Client: The target is an acyl carrier protein from Flavobacteriaceae: MLTHFRDVKPKLEIDSNDSNFKEELGVDSLDMAEFVARIEQEYRIEIPDTDWSQIATVNLMAEYIHNVQH

The starting minibinder is: SILEWFDEPVSEKVARAHLRAIRRAIKEYGSDEELARIVEEEFRELSKDDAELAASIFEKLIEKRARRGGDKEKIEYYRRLAKVMRAEAERR

Here is the predicted structure of the unmutated complex.
Amino acid sequence: MLTHFRDVKPKLEIDSNDSNFKEELGVDSLDMAEFVARIEQEYRIEIPDTDWSQIATVNLMAEYIHNVQH
Amino acid sequence: SILEWFDEPVSEKVARAHLRAIRRAIKEYGSDEELARIVEEEFRELSKDDAELAASIFEKLIEKRARRGGDKEKIEYYRRLAKVMRAEAERR
């Protein structure tokens, strides 16, 4: 499980992406809704909107996914 | 906060209704009837002005995506959802 997660990790660029999606990468709310939907489908999880503030960077998103799956 | 995903000041209530409706529509990929139910449910507690704002924000985002030359089928689906949002706001 953890090894599988690290195989997907390069797509997220976790270590190189502490950048805030909105402020530095220009991600808008539609982009974010699509990102969340993709993540939910790919990892087979649900990310309630109350948790979306916890996934503002690639590193935070990866940490969130790891915590939910374990 | 989820407000960080917006370029303009919005209440949390508006932001949540906007995001929840869009996310559900993406995941469920519904008929007009399904979209109407999704929007009615997620916009239920919004005033007319708040519902209009939620729809207006989504309309702007769709046009931004269309200018980038995105997937035409997806953009048309989003336009259908936006029309449903406007119709729901009009019922207030």

How does it sit?

Consultant: All structures and outcomes here are computed predictions, untested by experiment. The binder's opening loop lays W5 against target residues including V27, S29 and M32. Its first helix covers the target's A33, A37 and W52, with basic side chains reaching E40 and D49. Its third and fourth helices surround target L30 and meet the acidic D28, D31 and E34.

Client: With that as the parent, does R20K/R23T make a better binder?

Consultant: No, it's predicted to be about the same, so the parent stays. Binder R20 forms a salt bridge with target D49, which K20 does not sustain. R23 reaches the target's E40, W52 and I47 backbone, whereas the short T23 just rests on A37. The contacts don't explain why these losses cost so little.

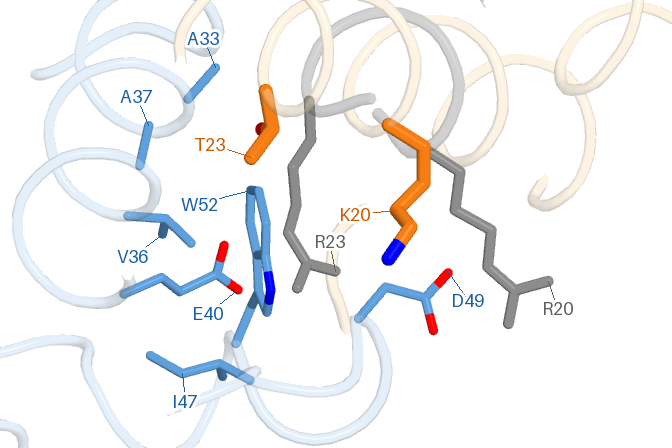
R20K/R23T near target A37, E40, I47, D49 and W52, with old side chains gray, new ones orange and target residues blue. These views use one predicted model apiece and draw its polar contacts as dashes; the text follows the consensus of the predictions, so the two can differ.

Client: Is W5Y deleterious to binding?

Consultant: No; it is predicted to be highly advantageous, and this mutant becomes the parent. Both rings lie against target K22, V27, S29 and M32, and the loop's backbone hydrogen bond to S29 persists. Tyrosine trades target F21 and A56 for W52, which suggests that the smaller ring fits this patch better.

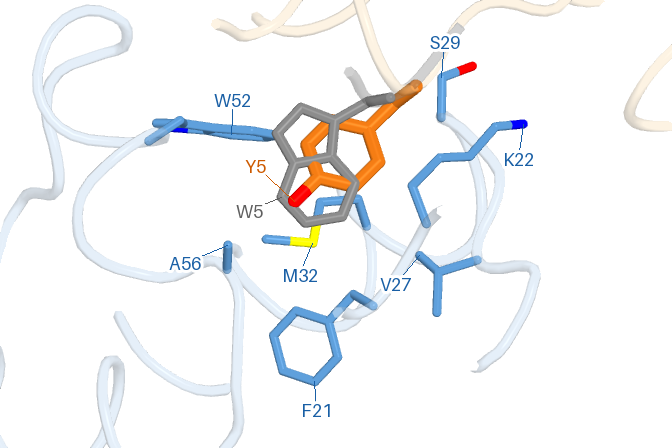
W5Y among target F21, K22, V27, S29, M32, W52 and A56.

Client: True or false: Y5E/L61F would boost affinity.

Consultant: False; predicted affinity falls sharply, and the parent stays. E5 makes backbone hydrogen bonds with target K22 and S29 but gives up V27, M32 and W52, and its loop neighbors I2, F6 and D7 lose contacts too. In the third helix, F61 keeps leucine's contacts with target D28 and L30 and adds S29. A charge on a largely nonpolar patch is the likely problem, though the two replacements aren't separated.

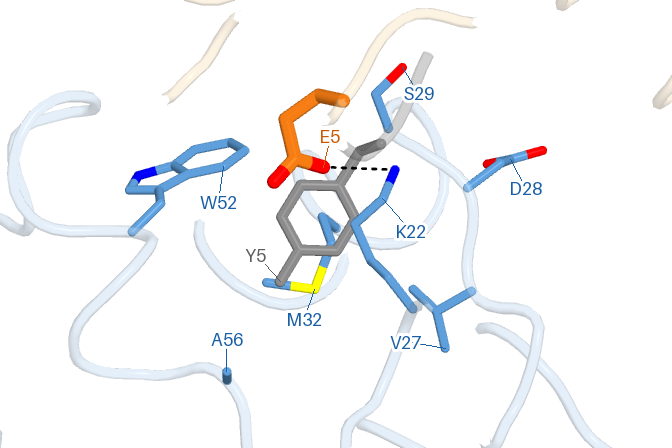
Y5E beside target K22, V27, S29, M32 and W52.

Client: Does I2F/F58I improve the binder?

Consultant: Yes, it does in the predictions, and both replacements carry forward. In the loop, F2 meets target D49 and W52 as isoleucine does, but with a broader surface. In the third helix, I58 loses phenylalanine's contact with target L30, while binder I22 gains one. Neither replacement can be credited alone.

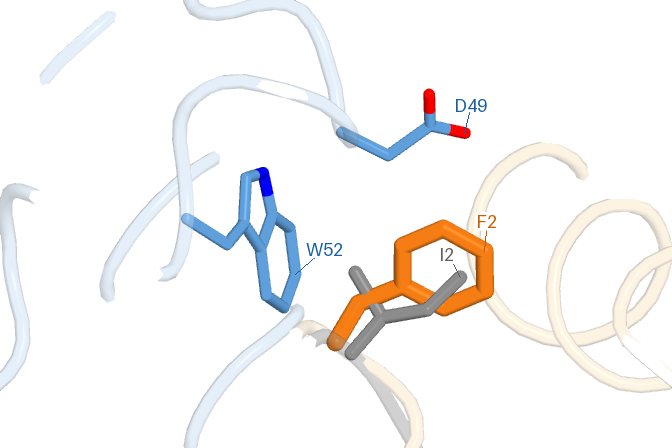
I2F beside target D49 and W52.

Client: Is I57S harmful to binding?

Consultant: Yes, it is predicted to be harmful, so I57 stays. This third-helix isoleucine only grazes target S29, and serine makes no lasting contact. Binder R16 also stops packing against target D49. A small polar residue may support the binder's helices less well, but the contacts explain little.

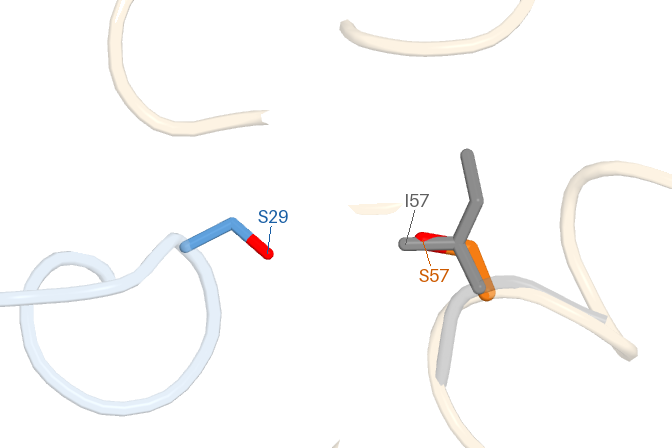
I57S near target S29.

Client: True or false: H18Y/R65L would raise affinity.

Consultant: True, predicted affinity goes up, and this is the new parent. In the first helix, Y18 hydrogen-bonds to target S29 as histidine does, and also packs against it. In the third, L65 gives up arginine's contact with target L30 and its salt bridges to D31 and E34. Binder K74 now pairs with E34 and I58 reaches L30, while binder L19 and Y78 lose some packing. The larger ring at 18 may help, but its share isn't isolated.

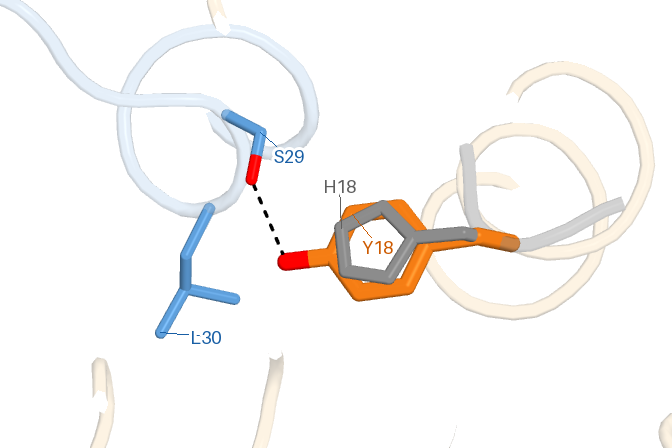
H18Y beside target S29 and L30.

Client: Does E4A make it a better binder?

Consultant: No, it's expected to be no different, and the parent stays. Either loop residue merely brushes target K22, so the charge seems to add little.

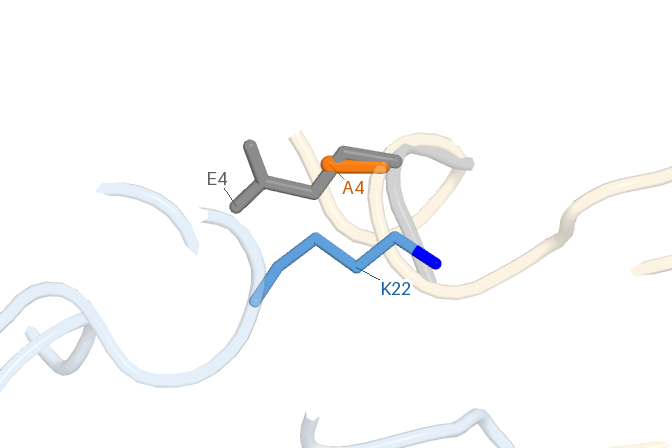
E4A near target K22.

Client: Is Y5D/L19W deleterious?

Consultant: Yes, severely so in the predictions, and it is dropped. D5 has only a backbone hydrogen bond to target K22, with none of tyrosine's packing. In the first helix, W19 extends leucine's contact with target W52 to S29, M32 and A33, and binder R68 gains a salt bridge to target D28. As with Y5E/L61F, losing the ring is the likely cause, though the bulky tryptophan could contribute.

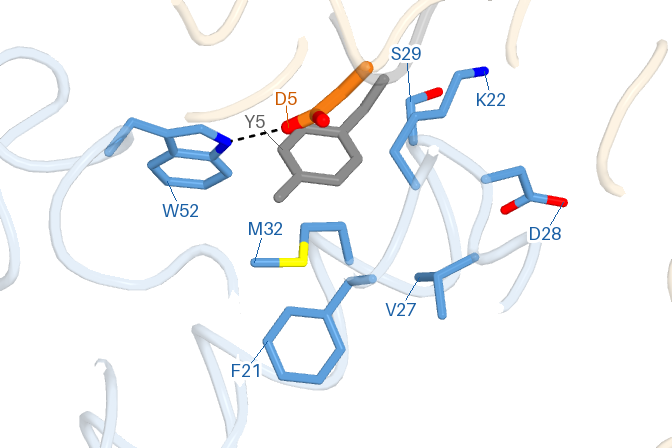
Y5D beside target K22, V27, S29, M32 and W52.

Client: True or false: Y18N would strengthen binding.

Consultant: False; computed affinity goes down, so Y18 stays. Tyrosine both packs against target S29 and hydrogen-bonds to it, while asparagine does neither, though binder L19 regains contact there. Asparagine can form hydrogen bonds, but is probably too short here.

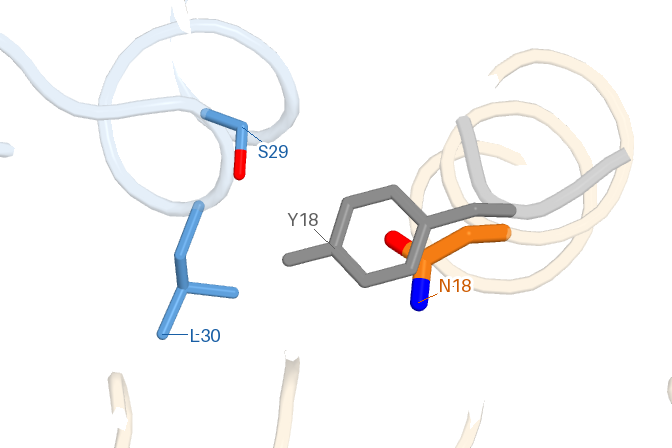
Y18N near target S29 and L30.

Client: Does F2I/I58F give a better binder?

Consultant: No, it's modelled as about equal, and the parent stays. Binder position 2 still touches target D49 and W52, position 58 still touches L30, and binder Y78 regains packing on target E34. This undoes a pair that helps earlier, so its benefit may depend on the surroundings, which now include H18Y/R65L.

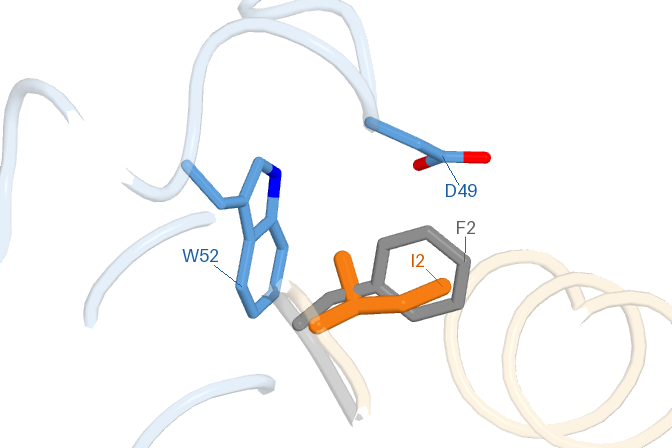
F2I beside target D49 and W52.

Client: Is Y29P/I62V deleterious to binding?

Consultant: No, it is predicted to be neutral, and is not kept. The binder's loop position 29 makes no lasting contact as either residue. Position 62, in the third helix, only skims target L30 either way. Binder I58 loses its contact with L30 at no evident cost.

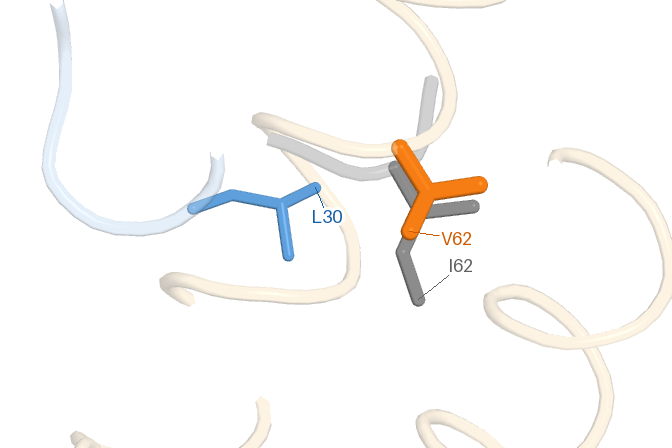
I62V near target L30.

Client: True or false: F2I/K64R would boost affinity.

Consultant: False; predicted affinity stays level, and the parent stands. I2 keeps the contacts with target D49 and W52. In the third helix, R64 preserves lysine's salt bridge to target D28, and binder R68 joins in. Either positive side chain appears to serve.

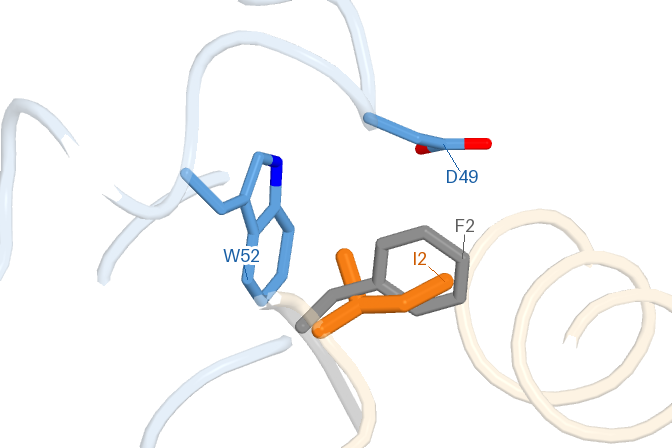
F2I against target D49 and W52.

Client: Does L53Q improve binding?

Consultant: No, the prediction is much the same, so L53 stays. Neither residue at this third-helix position engages the target, which probably explains the tolerance.

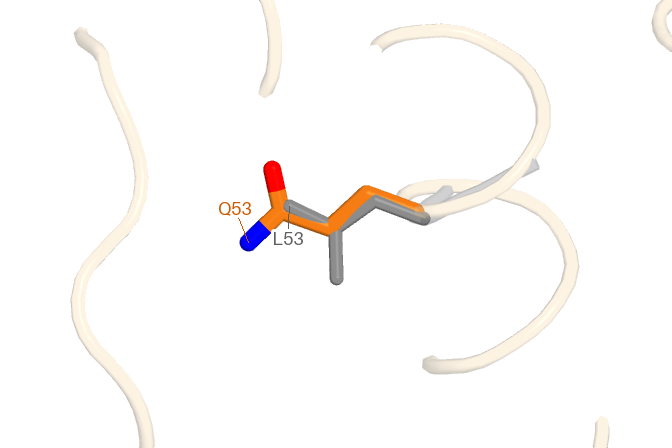
L53Q, with no target residue close enough to draw.

Client: Is L53H/I62V detrimental?

Consultant: No, it is computed to be neutral, and the parent is unchanged. Binder H53, like leucine, stays off the target, and V62, like isoleucine, sits at the fringe of target L30. Binder I58 again loses L30, suggesting that this contact is dispensable.

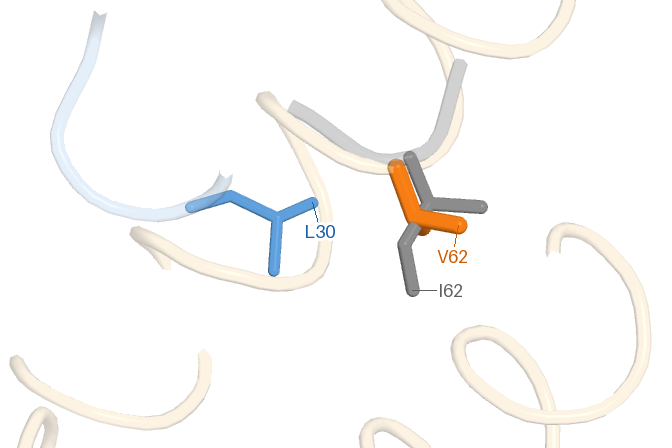
I62V beside target L30.

Client: True or false: E4D would increase affinity.

Consultant: False; expected affinity holds level, and E4 stays. The shorter acid grazes target K22 just as glutamate does, consistent with the indifference to alanine here.

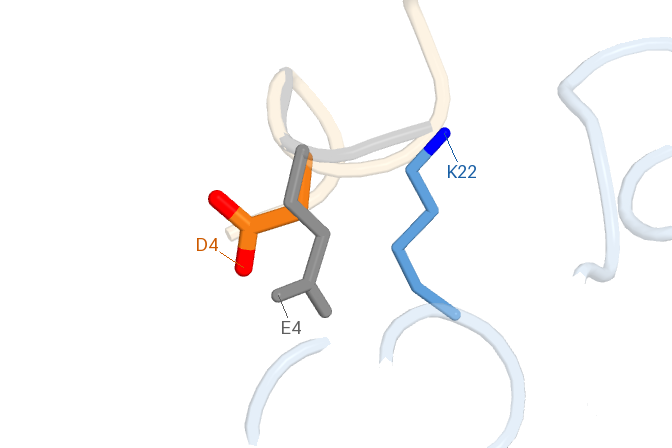
E4D near target K22.

Client: Does F6H make a better binder?

Consultant: No, it's predicted to be far worse, so F6 stays. Both rings rest on target S29, but in the mutant, binder Y18 loses its hydrogen bond and packing there, and I58 loses target L30. New contacts from binder Y5 and R68 to target D28, and from L19 to S29, don't compensate. The nonpolar phenylalanine may hold the loop and Y18 in place in a way that polar histidine cannot.

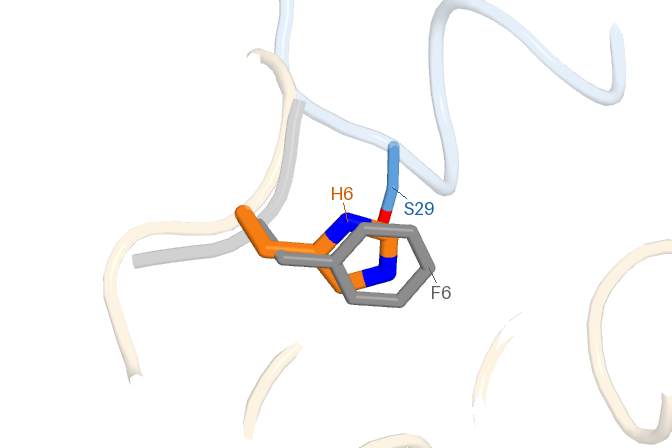
F6H beside target S29.

Client: Which design is best overall?

Consultant: The one carrying I2F/W5Y/H18Y/F58I/R65L, predicted to be far better than the start, with a confidently modelled interface: SFLEYFDEPVSEKVARAYLRAIRRAIKEYGSDEELARIVEEEFRELSKDDAELAASIIEKLIEKLARRGGDKEKIEYYRRLAKVMRAEAERR

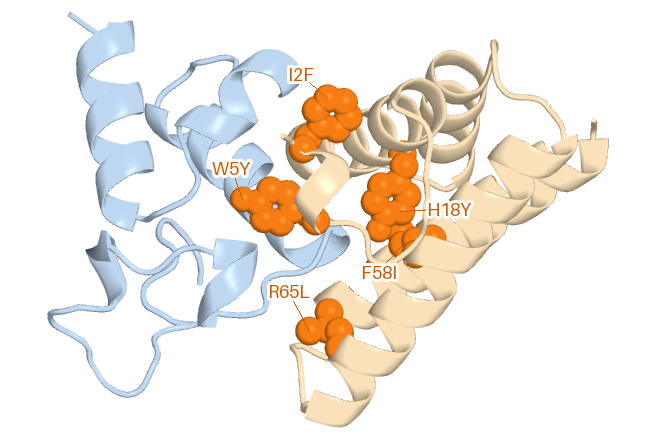
The final complex, with the target pale blue, the binder pale orange and side chains that differ from the start as orange spheres.

Client: What does this target want from a binder?

Consultant: The predictions favor aromatic rings around target S29: tyrosine at binder position 5, reaching target V27, M32 and W52; phenylalanine at 6; and tyrosine at 18, for both packing and a hydrogen bond. They also favor isoleucine over serine at 57.

The best model covers target L30, A33, A37 and W52 with the binder's F2, L19, I22, I26, L61 and Y78. It meets target D28, D31, E34, E40 and D49 with basic residues at binder positions 16, 20, 23, 27, 64, 68 and 74, although not every salt bridge seems necessary. Binder positions 4, 29, 53 and 62 tolerate the replacements tried, and 2 takes either phenylalanine or isoleucine.

The predictions argue against histidine at 6, a short polar residue at 18 or 57 and, judging from paired replacements, an acid at 5.